Researcher: The target is Group-specific protein from Bacillus: MTFEDNRKLGIQQGCIVITDQSQYLVVKKNENYSLLSIATAECINFEVSLEHLEEMVQVDLKEKIQDIIPPENIKIVAQNRI

The starting antibody Fv, numbered sequentially along each chain, is: VH: QVQLQESGPGLVKPSETLSLTCTVSGFSHDDLWIHWVRQAPGKGLEWLGVINSDGTTTYNTPFTSRLTISVDTSKNQFSLKLSSVTAADTAVYYCAREKTSYLDHWGQGTLVTVSS VL: EIVLTQSPDFQSVTPKEKVTITCRASQSVSSLLHWYQQKPDQSPKLLIKHATTLVSGIPSRFSGSGSGTDFTLTINSLEAEDAATYYCQQERNGRATFGQGTKLEIK

The two are predicted to dock like this:
Amino acid sequence: MTFEDNRKLGIQQGCIVITDQSQYLVVKKNENYSLLSIATAECINFEVSLEHLEEMVQVDLKEKIQDIIPPENIKIVAQNRI
Amino acid sequence: QVQLQESGPGLVKPSETLSLTCTVSGFSHDDLWIHWVRQAPGKGLEWLGVINSDGTTTYNTPFTSRLTISVDTSKNQFSLKLSSVTAADTAVYYCAREKTSYLDHWGQGTLVTVSS
Amino acid sequence: EIVLTQSPDFQSVTPKEKVTITCRASQSVSSLLHWYQQKPDQSPKLLIKHATTLVSGIPSRFSGSGSGTDFTLTINSLEAEDAATYYCQQERNGRATFGQGTKLEIK
């Protein structure tokens, strides 16, 4: 069985953006988009459209985007809580 | 852990060039962003510019004709040169590391006095 | 250039009181607004990052709020060691600016 992944798309709502510094879930808040850190649950809001978010990560946050994981490739798994 | 240390002469004569070095330790990644910020005695913080480890710079507009920021990545040293100084350039000079838009580590600062 | 204007410039405060410092940006900076504390003869120290996120190790009496152009730093119950100068800072488009500072003193 072989798998070929051609889904290196731009940033979209519900994707995970992996940078050299963090992993972010892209969420929508009102008309704007936010980056929710997976590790800390800290949120960074932007006042731009989705199509400009990649530039703001690289220019304003100065983080290098390494991968973008589309929502359909994301699974949230709850482990034993105790 | 990241540590920053400013060094250079504490006294500079008017019209000469102020030259400082920021030595960074505890982190030597290629993608390091270092800011220079100064503070005149009793005054607020004034941003001078920023440099990446790859040599990319941005200068605060009033300083573009007099300011040079550079990096020696083999030594993890970042340099500031400010030419044609006057008494108005007397200040404590800081270097600081940027992370995600904020300056999370600052050097202790070095006082530079411009005086005859 | 994005100008950050703080208010007030100076405030003399009684311990245990609530203190509010504001920062107004001339253009939107989204949530990319940060707060620093500077005590005499010391380097600035980061308190709040990204408008609202308290930095690890900073007392919970400090909080930040706001987005866009209007931001607030709050100290809910002032302690004597909070006497310092406070600065807001932004770096939109790779160019940083600082507010002019707010000096807090203890009565």
């Amino acid at each position: 069985m072989t798998f070929e992944d051609n889904r290196k798309l731009g940033i979209q709502q519900g994707c995970i953006v992996i940078t050299d510094q963090s992993q972010y879930l892209v969420v929508k808040k009102n008309e704007n988009y936010s980056l929710l850190s997976i590790a800390t649950a800290e949120c960074i809001n932007f006042e731009v459209s989705l199509e400009h978010l990649e530039e703001m990560v690289q220019v304003d946050l100065k983080e290098k985007i390494q991968d973008i994981i589309p929502p359909e490739n994301i699974k949230i798994v709850a482990q034993n809580r105790i | 852990q990241v540590q920053l240390q400013e060094s250079g002469p504490g006294l500079v004569k008017p019209s000469e060039t102020l030259s400082l070095t920021c030595t960074v330790s505890g982190f030597s990644h290629d993608d390091l962003w270092i800011h220079w910020v100064r503070q005149a005695p009793g005054k607020g913080l004034e941003w001078l510019g920023v440099i990446n480890s790859d040599g990319t710079t941005t200068y605060n507009t009033p300083f573009t004709s007099r300011l040079t920021i550079s990096v020696d990545t083999s030594k993890n040293q970042f340099s500031l040169k400010l030419s044609s100084v006057t008494a108005a350039d007397t200040a404590v000079y800081y270097c600081a590391r940027e992370k995600t838009s904020y300056l999370d580590h600052w050097g202790q600062g070095t006082l530079v006095t411009v005086s005859s | 250039e994005i100008v950050l204007t703080q208010s007030p410039d100076f405030q003399s405060v009684t311990p245990k009181e609530k203190v509010t410092i504001t920062c107004r940006a001339s253009q939107s900076v989204s949530s990319l607004l940060h707060w620093y504390q500077q005590k005499p003869d010391q380097s600035p120290k980061l308190l709040i990052k990204h408008a609202t996120t308290l930095v690890s190790g900073i007392p919970s009496r400090f909080s930040g709020s706001g987005s866009g152009t209007d931001f607030t730093l709050t100290i809910n119950s002032l302690e004597a060691e909070d006497a310092a100068t406070y600065y807001c800072q932004q770096e939109r488009n790779g160019r940083a600016t600082f507010g002019q500072g707010t000096k807090l003193e203890i009565k």

Modeller: Every structure here, and every gain, loss or tie, is computed rather than measured.

Researcher: The first mutant is heavy E98D+T100I with light S30E+T53R. Heavy Glu98 salt-bridges target Lys62, and heavy Thr100 only grazes the target. Light Ser30 contacts target Phe46 and Glu47, and light Thr53 rests against target Glu42. Does it bind better or worse?

Modeller: Far worse, by prediction. It has no reliable pose, and the four edits cannot be judged separately.

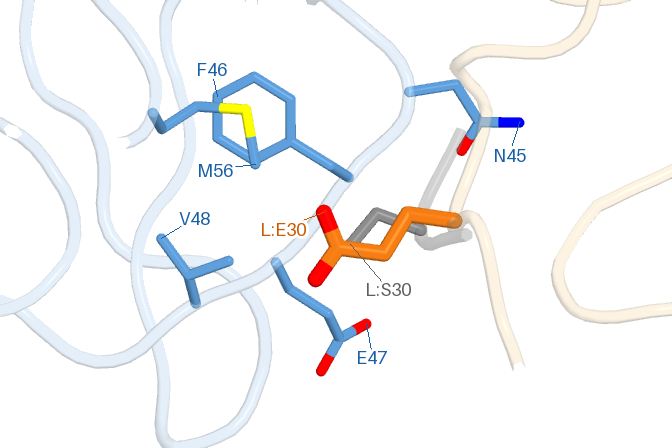
Light S30E is shown with target Asn45, Phe46, Glu47, Val48 and Met56, with the old side chain gray, the new orange and the target blue. Dashes in these pictures mark polar contacts in a single prediction; a bond that most other predictions lack is treated as absent in the text.

Researcher: Light Arg92 in CDR-L3 lies against target Met56 and salt-bridges target Asp60. Does R92D favour or disfavour binding?

Modeller: It strongly disfavours predicted binding. The new contacts are uncertain, but aspartate probably turns attraction to target Asp60 into repulsion.

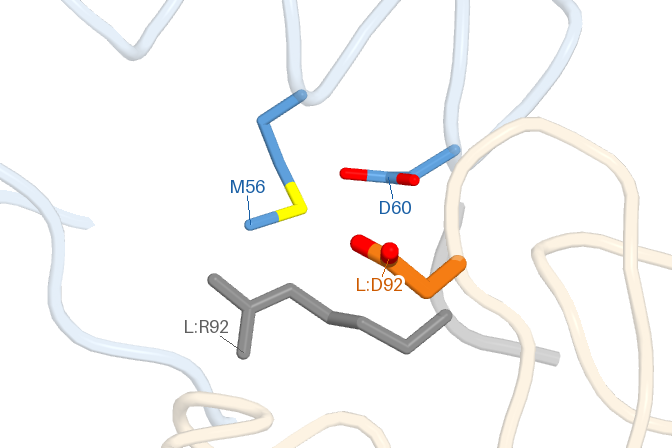
Light R92D is shown with target Met56 and Asp60.

Researcher: Next is light S28R+S30N+L32V+N93M. Light Ser28 and Ser30 hydrogen-bond to target Glu47, light Leu32 touches target Phe46, Asp60 and Leu61, and the light Asn93 backbone bonds to target Asp60. Does binding go down?

Modeller: Yes, computed binding goes down. No dependable pose emerges, so the contacts cannot say which edit matters.

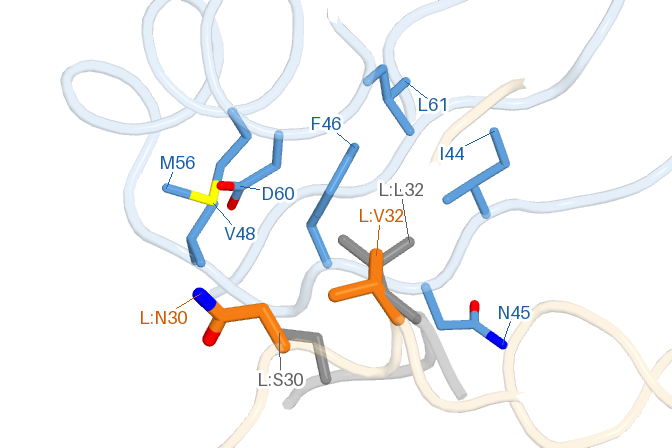
Light S30N+L32V is shown with target residues including Phe46, Asp60 and Leu61.

Researcher: Heavy Trp33 in CDR-H1 lies against target Lys62. Should I expect W33D to boost binding?

Modeller: No, expect a decline. The geometry is unresolved, but a short acid probably cannot replace the broad ring supporting the lysine's hydrocarbon stem.

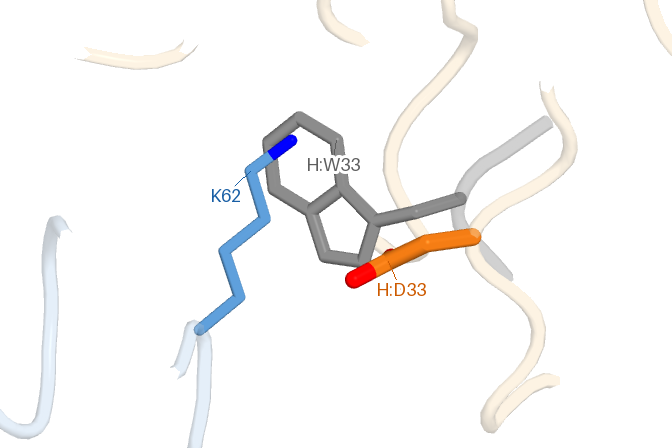
Heavy W33D is shown with target Lys62.

Researcher: Does light L32V alone cost anything? That CDR-L1 leucine nestles against target Phe46, Asp60 and Leu61.

Modeller: Yes, predicted binding weakens. The mutant cannot be placed confidently, but valine, although hydrophobic, is probably too short to fill that space.

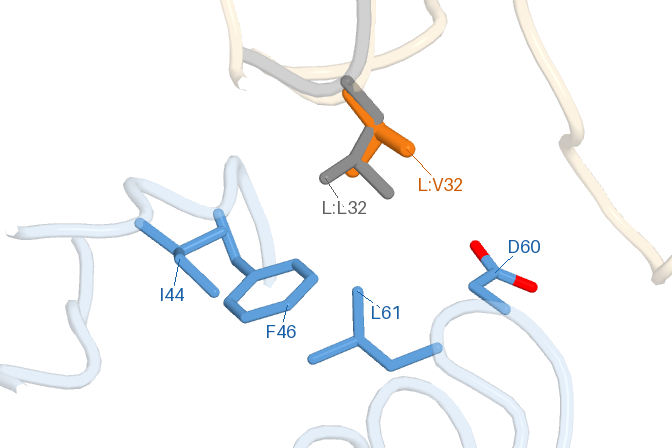
Light L32V is shown with target Ile44, Phe46, Asp60 and Leu61.

Researcher: Heavy Ser101 in CDR-H3 just brushes target Asp60 and Leu61. Is S101Y likely to make the binder stickier?

Modeller: No, it is predicted to be far less sticky, with no trustworthy pose. Slight contact need not mean spare room, and tyrosine may simply not fit.

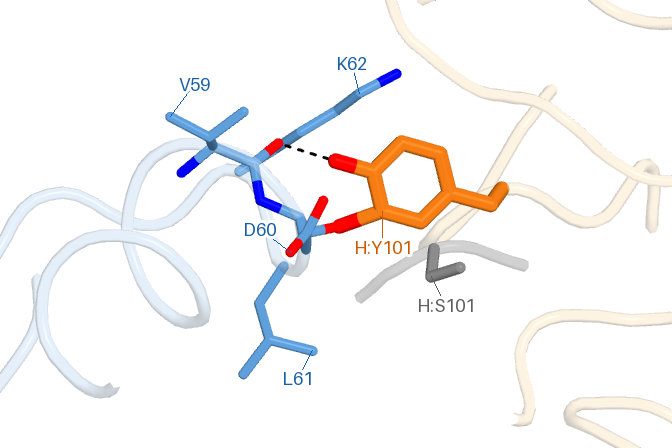
Heavy S101Y is shown with target Val59, Asp60, Leu61 and Lys62.

Researcher: Light Glu91 in CDR-L3 salt-bridges target Lys62. Does E91K bind better or worse than the parent?

Modeller: Much worse in the model. Its contacts are unclear, but the new lysine would plausibly repel target Lys62.

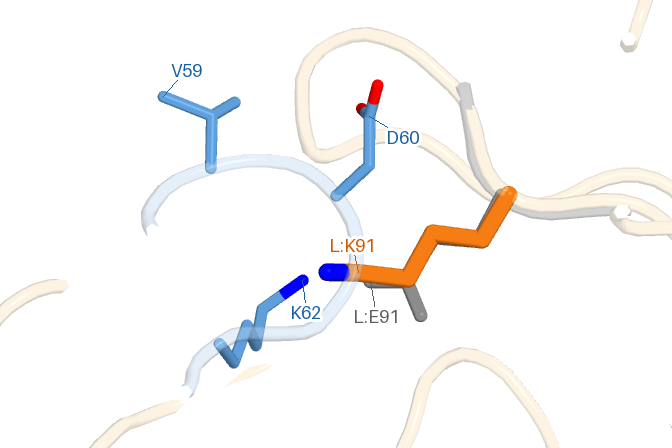
Light E91K is overlaid on the parent's pose with target Val59, Asp60 and Lys62.

Researcher: Heavy Thr100 in CDR-H3 skims target Gln21, Tyr24, Ile44, Leu61 and Glu63. Does T100S favour or disfavour binding?

Modeller: It favours predicted binding, and this mutant becomes the parent. Heavy Ser100 hydrogen-bonds to target Glu63. Dropping threonine's methyl may let the hydroxyl turn toward the carboxylate.

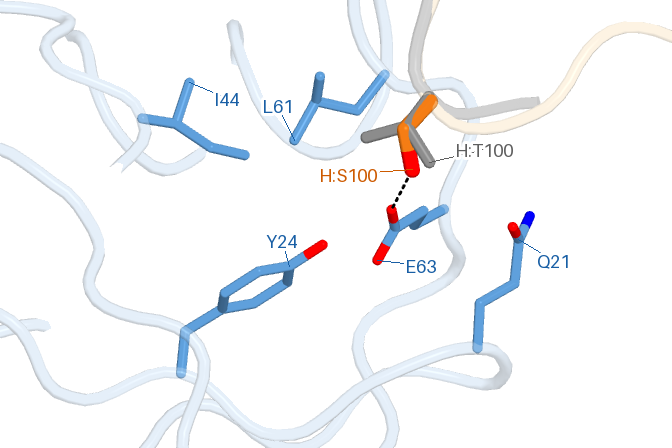
Heavy T100S is shown with target Gln21, Tyr24, Ile44, Leu61 and Glu63.

Researcher: Heavy Glu98 in CDR-H3 both presses against and salt-bridges target Lys62. After E98Y, does binding go down?

Modeller: Yes, predicted binding falls sharply. No convincing pose results; tyrosine removes the charge pairing and probably crowds the lysine.

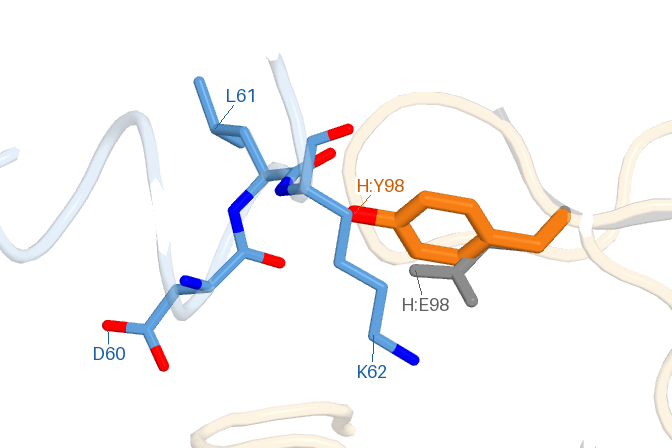
Heavy E98Y is overlaid on the parent's pose with target Asp60, Leu61 and Lys62.

Researcher: Light Ser31 in CDR-L1 sits against target Asn45 and hydrogen-bonds to its backbone. Should I expect a boost from S31K?

Modeller: No, expect a steep decline. The new arrangement is uncertain, but such a close approach to the target backbone probably leaves little room for lysine.

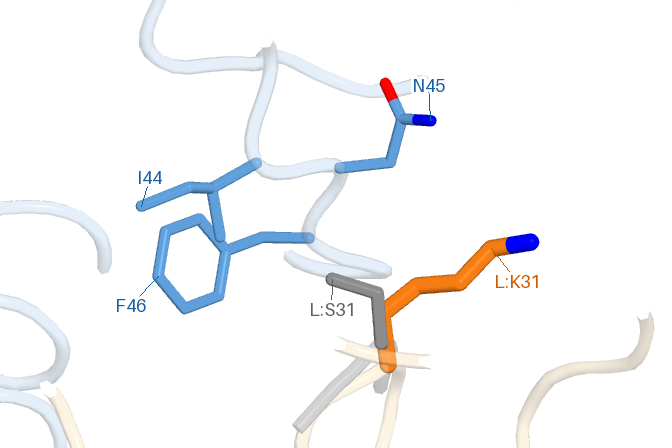
Light S31K is shown with target Ile44, Asn45 and Phe46.

Researcher: Heavy W33E replaces the ring lying against target Lys62 with glutamate. Does that cost anything?

Modeller: Yes, modelled binding drops. Heavy Glu33 salt-bridges target Lys62 and heavy Asn52 gains a hydrogen bond to it, while light Ser30 loses one to the target Phe46 backbone. Since both acids fare worse here, tryptophan's packing seems worth more than another charge pair.

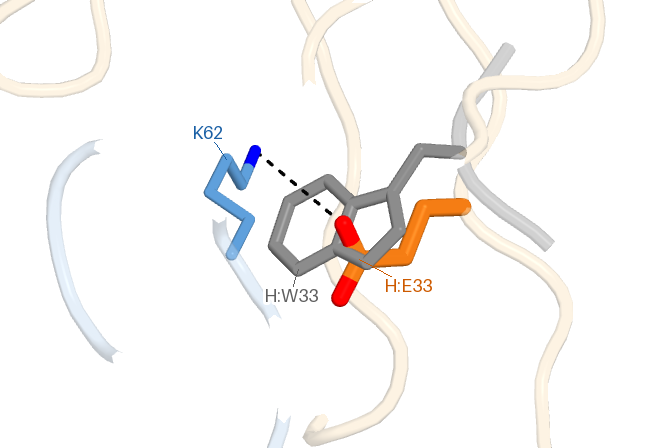
Heavy W33E is shown with target Lys62.

Researcher: Heavy E98K puts lysine in place of the glutamate that lies against and salt-bridges target Lys62. Is this mutant likely to be stickier?

Modeller: No, it is computed to be much less sticky. Its contacts cannot be read reliably, but like charges probably repel. Together with E98Y, this suggests that the glutamate is an important partner for target Lys62.

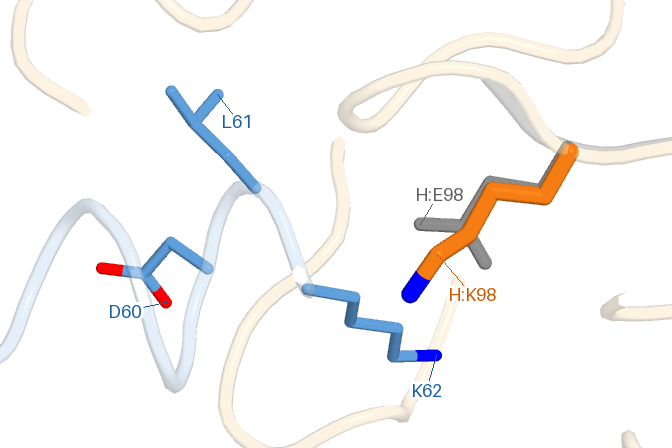
Heavy E98K is overlaid on the parent's pose with target Asp60, Leu61 and Lys62.

Researcher: Consider heavy H35L with light H50V+E91Y+R92G. Heavy His35 in CDR-H1 grazes target Lys62, light His50 in CDR-L2 rests on target Ile44, and light Glu91 and Arg92 salt-bridge target Lys62 and Asp60, respectively. Does it bind better or worse than the parent?

Modeller: Far worse, by prediction, and it has no settled pose. Removing two salt bridges and altering the packing could explain that, but no single edit can be blamed.

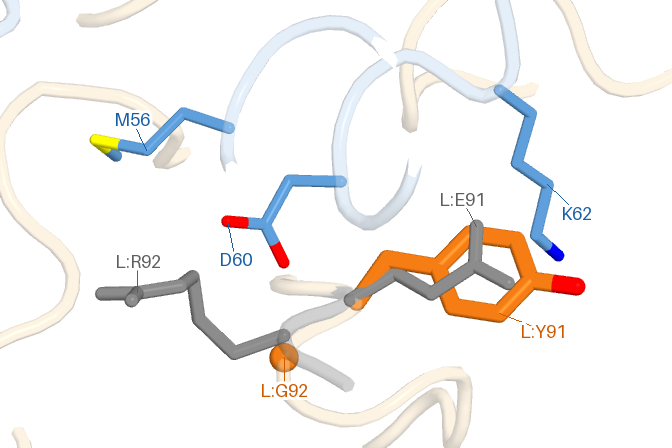
Light E91Y+R92G is overlaid on the parent's pose with target Met56, Asp60 and Lys62.

Researcher: Light E91N puts a neutral amide where glutamate salt-bridges target Lys62. Does it favour or disfavour binding?

Modeller: It favours predicted binding and is carried forward. Light Asn91 only brushes target Asp60 and Lys62, so the contacts do not explain the gain. Perhaps an acid near target Asp60 carries a penalty, which a small neutral residue avoids without lysine's charge or tyrosine's bulk.

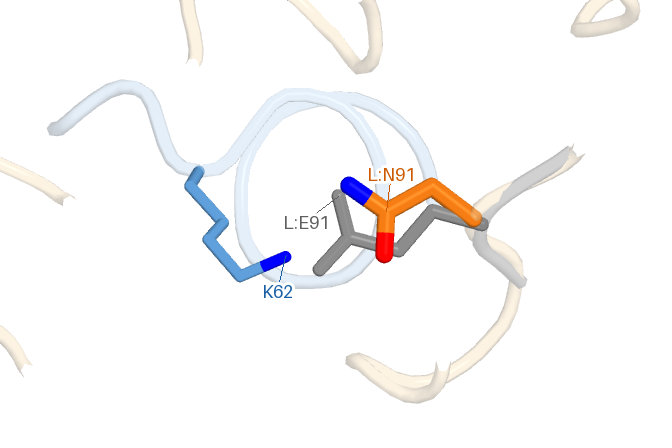
Light E91N is shown with target Lys62.

Researcher: In this parent, light Ser30 in CDR-L1 hardly reaches target Asn45, Phe46 and Met56. Does binding go down after S30V?

Modeller: No, predicted binding stays about level, so the parent keeps serine. Valine settles against target Phe46 and Met56, but that hydrophobic contact apparently brings no net benefit.

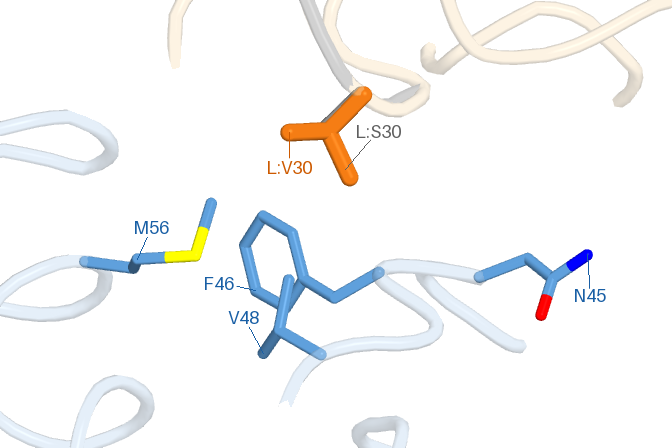
Light S30V is shown with target Asn45, Phe46, Val48 and Met56.

Researcher: Take heavy D31N with light S31G+T53S+N91P. Heavy Asp31 in CDR-H1 salt-bridges target Lys64 but sits near the like-charged target Asp20. Light Ser31 bonds to target Asn45, light Thr53 in CDR-L2 touches target Glu42, and light Asn91 grazes target Asp60 and Lys62. Should I expect a boost?

Modeller: Yes, a boost is predicted, and this becomes the parent. Heavy Asn31 hydrogen-bonds to target Asp20 and the target Lys62 backbone, and lies against target Lys64. Light Gly31 bonds backbone to backbone with target Asn45, while light Ser53 and Pro91 make only glancing contact.

Elsewhere, heavy Ser101 now rests on target Leu61 and light Ser30 on target Phe46, while light Lys49 loses its salt bridge to target Glu42. Relieving repulsion at target Asp20 is a plausible contribution, but none of the four edits is isolated.

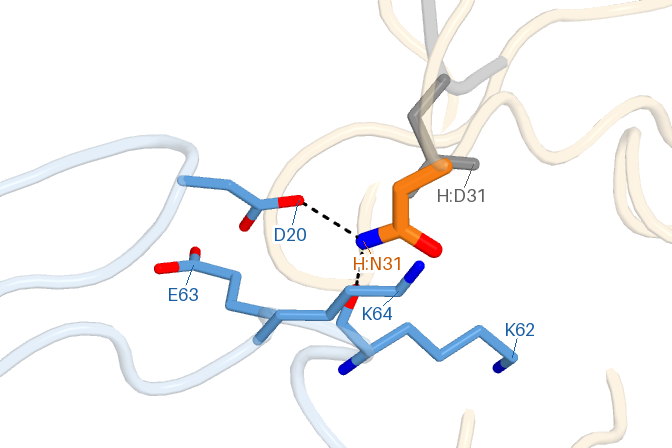
Heavy D31N is shown with target Asp20, Lys62, Glu63 and Lys64.

Researcher: Which design is best overall?

Modeller: The one carrying heavy D31N+T100S and light S31G+T53S+E91P. Its predicted binding is far better than the start's, with moderate confidence in the interface. Its sequence is: VH: QVQLQESGPGLVKPSETLSLTCTVSGFSHDNLWIHWVRQAPGKGLEWLGVINSDGTTTYNTPFTSRLTISVDTSKNQFSLKLSSVTAADTAVYYCAREKSSYLDHWGQGTLVTVSS VL: EIVLTQSPDFQSVTPKEKVTITCRASQSVSGLLHWYQQKPDQSPKLLIKHATSLVSGIPSRFSGSGSGTDFTLTINSLEAEDAATYYCQQPRNGRATFGQGTKLEIK

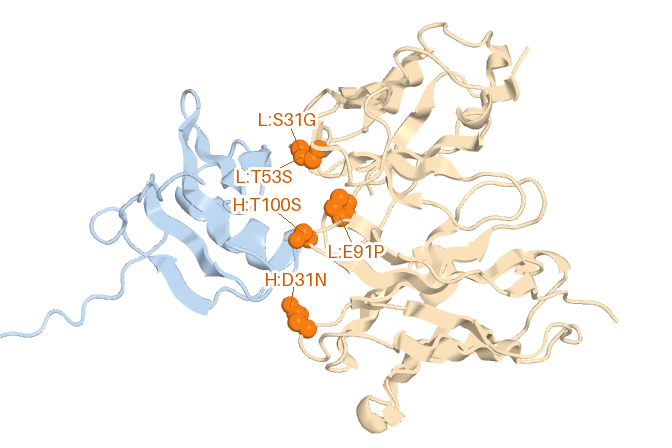
The final complex is shown with the target pale blue, the binder pale orange and side chains differing from the start as orange spheres.

Researcher: What does this target want from a binder?

Modeller: The predictions favour holding target Lys62 with an aromatic ring at heavy 33 and glutamate at heavy 98, and pairing target Asp60 with light Arg92. They favour leucine's reach at light 32, against target Phe46, and a small hydroxyl at heavy 100 for target Glu63. Light 91 does best compact and neutral.

The best design also keeps light His50 against target Ile44 and offers target Asp20 an amide at heavy 31, though neither position is varied alone. The predictions argue against lysine beside target Lys62, acids at light 92 or heavy 33, and large side chains at heavy 101 or light 31.